# Antibody Fv substitutions at the interface with a gene transfer agent protein

The target was a gene transfer agent protein from Rhodobacterales.

Target sequence: MISSVSVTVGKKTHKLKCSTLAMADLEEARGENFDVILNQLIVGNQGVKAIIAAWAALLNDGKGVPTEDAAAVLDDLGGYAVAAPYLAQALNKAFPMLQLKTDADDGEDESAEGGDDEGNEVPPVE

Starting Fv, with VH and VL each numbered sequentially: VH: EVQLVQSGAEVKKPGSSVKVSCKASGGTIRNYYTSWVRQAPGQGLEWMGGIVRLLGTINYAQKFQGRVTITADESTSTAYMELSSLRSEDTAVYYCARRESFGFGAAIWGQGTLVTVSS VL: NFMLTQPHSVSESPGKTVTISCTRSSGDISSNFVYWYQQRPGSAPTTVIYRDTERPSGVPDRFSGSIDSSSNSASLTISGLKTEDEADYYCQSSDGSSNNEVFGGGTKLTVL

All structures and binding outcomes described here were predicted computationally, not measured.

## CDR-H2 and the CDR3 loops

The first mutant combined VH Val52→Leu and VH Leu54→Val, whose original side chains lay against target Ile42 and Gln99, respectively. Adding the pair was predicted to make binding much tighter, and the mutant became the reference for comparison. VH Leu52 still met target Ile42, while VH Val54 contacted target Met97 and Leu98. A better match between nonpolar surfaces may explain the gain, although neither substitution was tested alone.

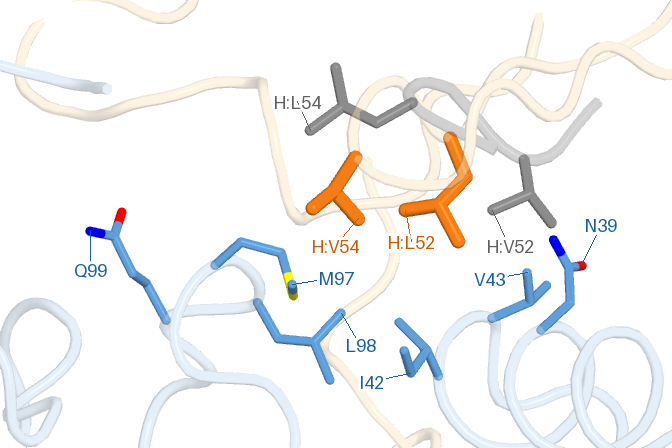
VH Val52→Leu and Leu54→Val (old side chains gray, new ones orange) with target residues in blue, including Ile42, Met97, Leu98 and Gln99. Here and below, any dashes link polar atoms that lie close in one sampled model; some don't hold up in repeat predictions, and the text doesn't count them.

VH Arg99→Tyr and VL Ser97→Thr replaced an arginine that grazed target Val43 and a serine whose backbone hydrogen-bonded to target Gln40. Predicted affinity seemed about the same, so the reference was retained. VH Tyr99 also grazed target Val43, and VL Thr97 skimmed target Glu32, Val36 and Gln40, probably too lightly to matter.

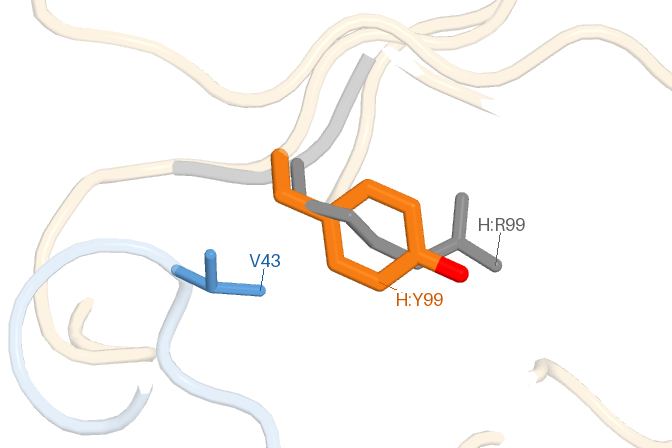
VH Arg99→Tyr with target Val43.

VH Phe104→Thr removed a ring that rested on target Ala84 and Pro85. In the model, this mutant engaged the target more strongly than the reference did, and replaced it. VH Thr104 only brushed target Ala84, while VH Arg30 gained a hydrogen bond to the target Leu98 backbone. The ring may have been too bulky for the antibody to settle well against this helix.

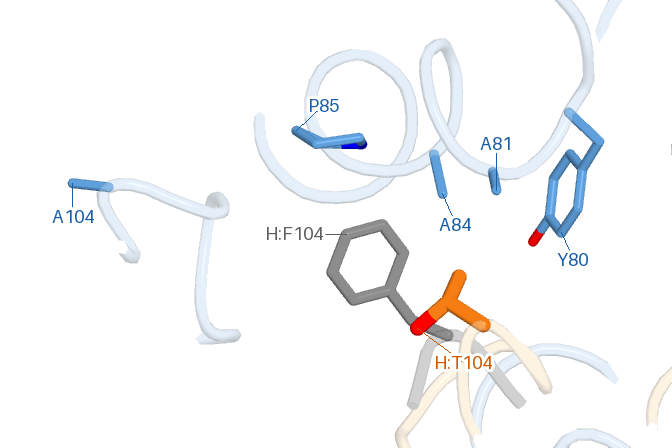
VH Phe104→Thr with target Tyr80, Ala81, Ala84 and Pro85.

## CDR-L3 and CDR-L1

VL Asn99→Gly removed an amide that hydrogen-bonded to target Asn39 and Asn45. In short, the prediction was little change in binding, and the reference stood. VL Gly99 made only marginal contact with target Asn45. A new hydrogen bond from VH Arg99 to the target Val43 backbone may have offset the loss.

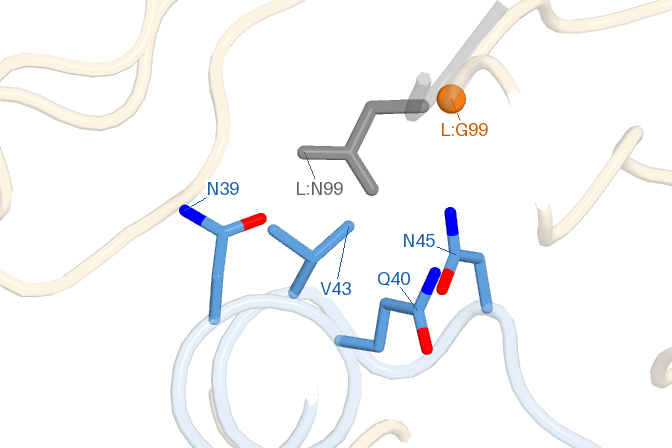
VL Asn99→Gly with target Asn39, Gln40, Val43 and Asn45.

VL Ser30→Asp altered a residue at the fringe of target Gly47, Val48 and Lys49. The substitution had essentially no effect on computed binding and was not kept. VL Asp30 formed a salt bridge with target Lys49, but such peripheral ion pairs may barely repay the cost of displacing water.

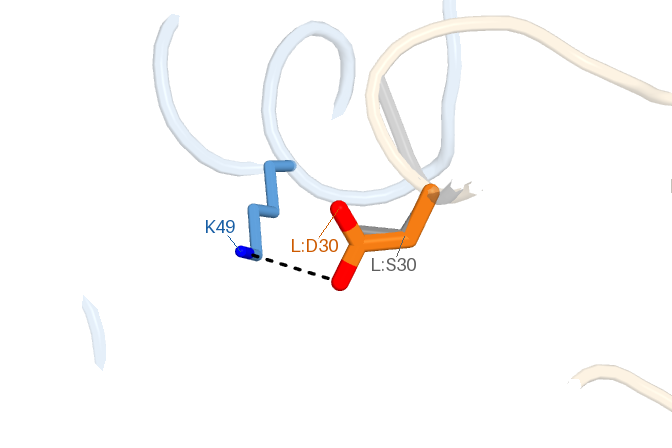
VL Ser30→Asp with target Lys49, the old binder superimposed on the new pose.

## The VH loops and CDR-L3

VH Thr57→Tyr was paired with VH Phe102→Asn. The threonine had hydrogen-bonded to target Asn39, and the phenylalanine had nestled among target Leu41, Ile42, Leu87, Ala88, Leu91 and Leu100. The computed verdict was a loss, and the pair was dropped. VH Tyr57 touched target Asn39 without the hydrogen bond, while VH Asn102 left the hydrophobic cluster and bonded to the target Lys101 backbone. A small polar amide probably could not replace the ring, though either substitution may have contributed.

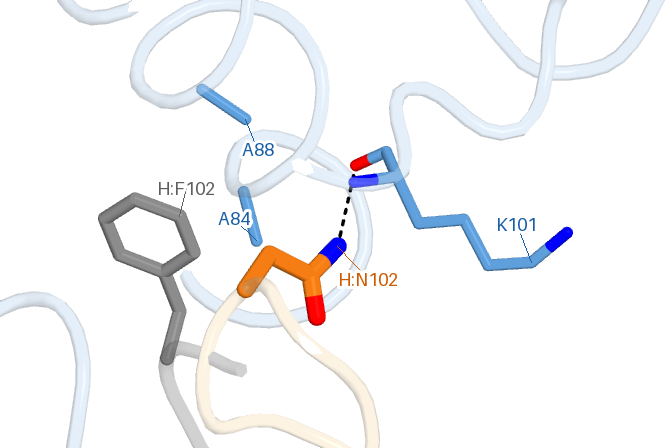
VH Phe102→Asn with target Ala84, Ala88 and Lys101, the old binder superimposed on the new pose.

VH Arg30→Val and VH Asn31→Tyr changed neighbouring residues. The arginine had hydrogen-bonded to the target backbone at Met97 and Leu98, and the asparagine had done so at Gln99 while touching target Leu100. Adding these substitutions was expected to weaken binding, so neither was retained. VH Val30 had no lasting target contact, whereas VH Tyr31 lay against target Leu98 and Gln99 and hydrogen-bonded to the latter. Those contacts apparently did not make up for the lost bonds to the backbone.

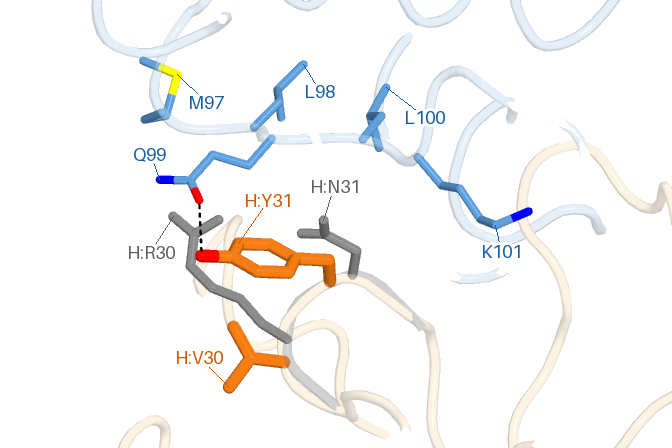
VH Arg30→Val and Asn31→Tyr with target Met97 through Lys101.

VL Ser97→Asn changed a residue that now only skimmed target Glu32, Val36 and Gln40. Modelled affinity appeared similar, and the reference was unchanged. The asparagine made the same faint contacts, suggesting, with the earlier threonine, that this site tolerated various small polar residues.

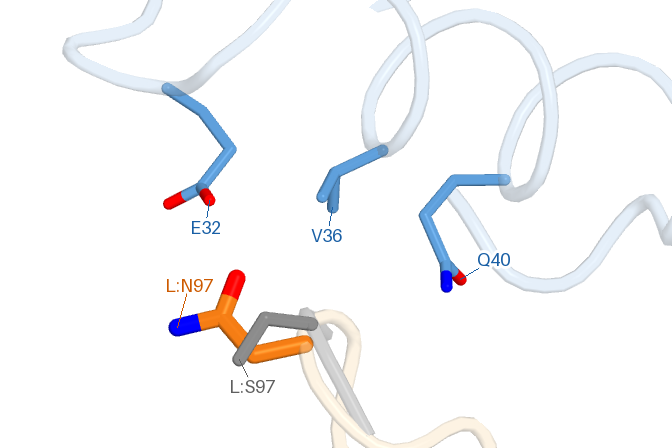
VL Ser97→Asn with target Glu32, Val36 and Gln40.

## CDR-H3 and its neighbouring loops

VH Ser101→Leu enlarged a residue that scarcely reached target Ile42. The mutant was predicted to engage the target more strongly and became the reference. VH Leu101 lay against target Ile42 and Leu100, probably filling nonpolar space that serine was too short and polar to occupy.

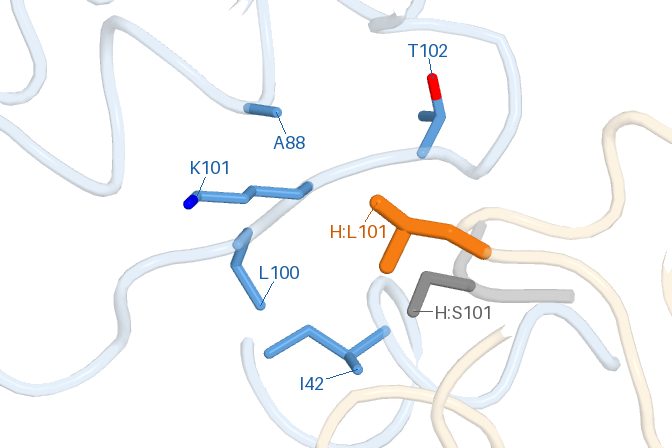
VH Ser101→Leu with target Ile42, Ala88 and Leu100.

VH Phe102→Arg was combined with VL Arg51→Tyr. The phenylalanine had contacted target Leu41, Ile42, Ala84, Leu87, Ala88 and Leu91, and the arginine had leaned on target Tyr80. In brief, predicted binding was far worse, and the pair was discarded. The pose shifted, and VH Arg102 formed a salt bridge with target Asp103 but lay near the like charge of target Lys101. VL Tyr51 kept contact with target Tyr80. Loss of the hydrophobic anchor was the likelier cause, as with VH Asn102, but was again not isolated.

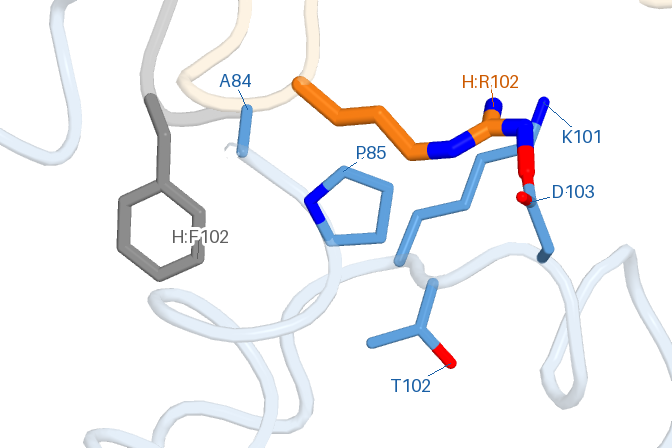
VH Phe102→Arg with target Ala84, Lys101, Thr102 and Asp103, the old binder superimposed on the new pose.

VH Thr104→Ile and VL Ser30→Gly replaced a threonine that now rested on target Tyr80 and Ala81 and a serine that grazed target Gly47. Together they improved modelled binding and were carried forward. In a shifted pose, VH Ile104 contacted target Ala84, Pro85 and Thr102, while VL Gly30 had no stable partner. Isoleucine may have offered nonpolar contact without the bulk of phenylalanine, although the glycine could also have helped.

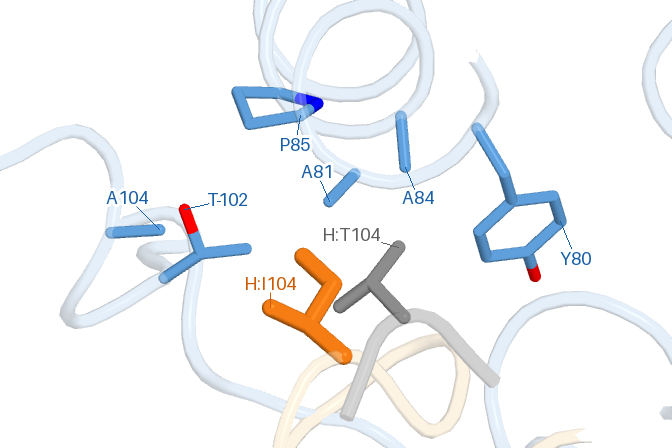
VH Thr104→Ile with target Tyr80, Ala81, Ala84, Pro85 and Thr102.

VH Tyr32→His accompanied VH Leu101→Arg. The tyrosine had brushed target Asp103, and the leucine had bridged target Ile42 and Leu100. The predicted result was a loss of affinity, leaving the reference in place. The pose moved, VH His32 had no persistent contact, and VH Arg101 turned to target Lys101, hydrogen-bonding to its backbone. Giving up the leucine's nonpolar contacts was a plausible cause, consistent with its earlier advantage over serine, though the histidine's share was unknown.

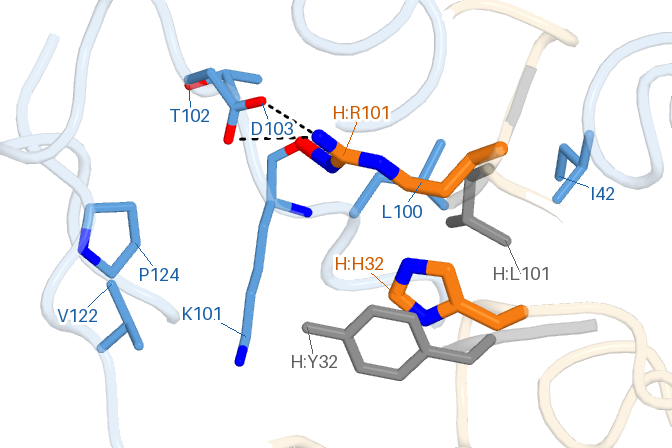
VH Tyr32→His and Leu101→Arg with target Ile42, Leu100, Lys101 and Asp103.

## Charged residues in CDR-H1 and CDR-L3

VH Arg30→Gln, made alone, replaced the side chain that hydrogen-bonded to the target backbone at Met97 and Leu98. Introducing it was predicted to make binding weaker, and it was not adopted. The pose shifted, and VH Gln30 found no stable partner. Like valine before it, glutamine probably lacked the reach and hydrogen-bond donors to hold this target loop.

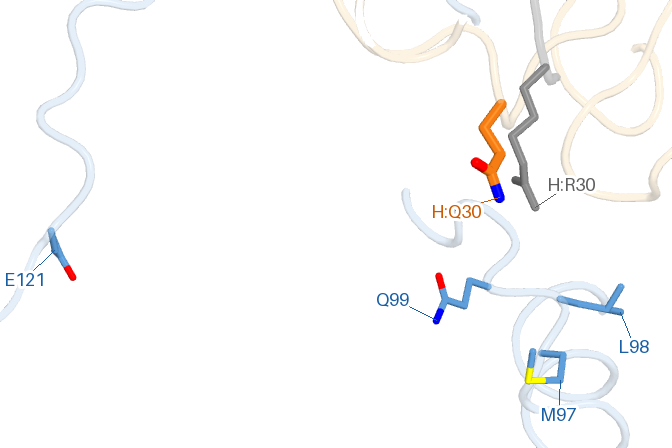
VH Arg30→Gln with target Met97, Leu98 and Gln99.

VL Glu101→Ala shortened a residue in slight contact with target Asn45. Computed affinity appeared lower, so the reference was kept. VL Ala101 made no consistent contact, the pose moved, and VH Ile104 lost contact with target Pro85 and Thr102. The glutamate's own faint contact did not explain the result.

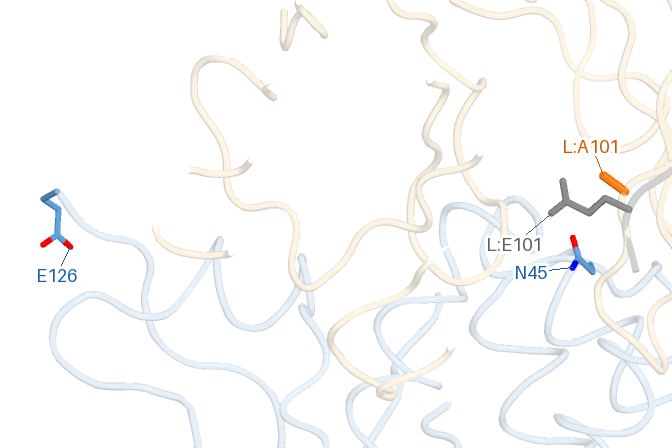
VL Glu101→Ala with target Asn45 and Glu126.

## The whole interface

The best design carried VH Val52→Leu, Leu54→Val, Ser101→Leu and Phe104→Ile (by way of threonine), together with VL Ser30→Gly. It was predicted to bind far better than the starting Fv, with a confidently modelled interface.

Final sequence: VH: EVQLVQSGAEVKKPGSSVKVSCKASGGTIRNYYTSWVRQAPGQGLEWMGGILRVLGTINYAQKFQGRVTITADESTSTAYMELSSLRSEDTAVYYCARRELFGIGAAIWGQGTLVTVSS VL: NFMLTQPHSVSESPGKTVTISCTRSSGDIGSNFVYWYQQRPGSAPTTVIYRDTERPSGVPDRFSGSIDSSSNSASLTISGLKTEDEADYYCQSSDGSSNNEVFGGGTKLTVL

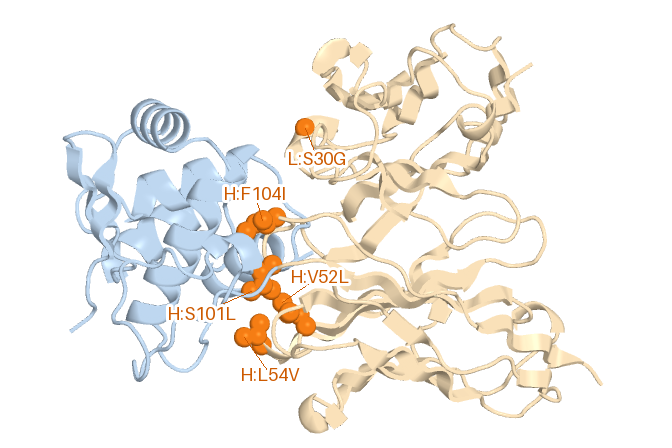
The final complex, with the target pale blue, the binder pale orange and side chains that differ from the start as orange spheres.

The predictions favored a hydrophobic CDR-H3. VH Phe102 sat among target Leu41, Ile42, Tyr80, Ala84 and Ala88, and VH Leu101 spanned target Ile42 and Leu100. At VH position 104, facing target Ala84 and Pro85, a compact branched side chain was preferred to phenylalanine. VH Leu52 and Val54, favored as a pair, extended the nonpolar surface.

Around this core, the models favored arginine at VH position 30 to bond to the target backbone, and glutamate at VL position 101 for less clear reasons. VL Ser31, Asn32, Phe33, Tyr35 and Ser94 held the target's Gly44–Gly47 loop but were never varied. VH position 99 and VL positions 30, 97 and 99 tolerated the substitutions tried. The predictions argued against shortening VH Arg30 or VL Glu101, and against trading the hydrophobic side chains at VH positions 101 and 102 for polar or charged ones, even when a new hydrogen bond or salt bridge formed.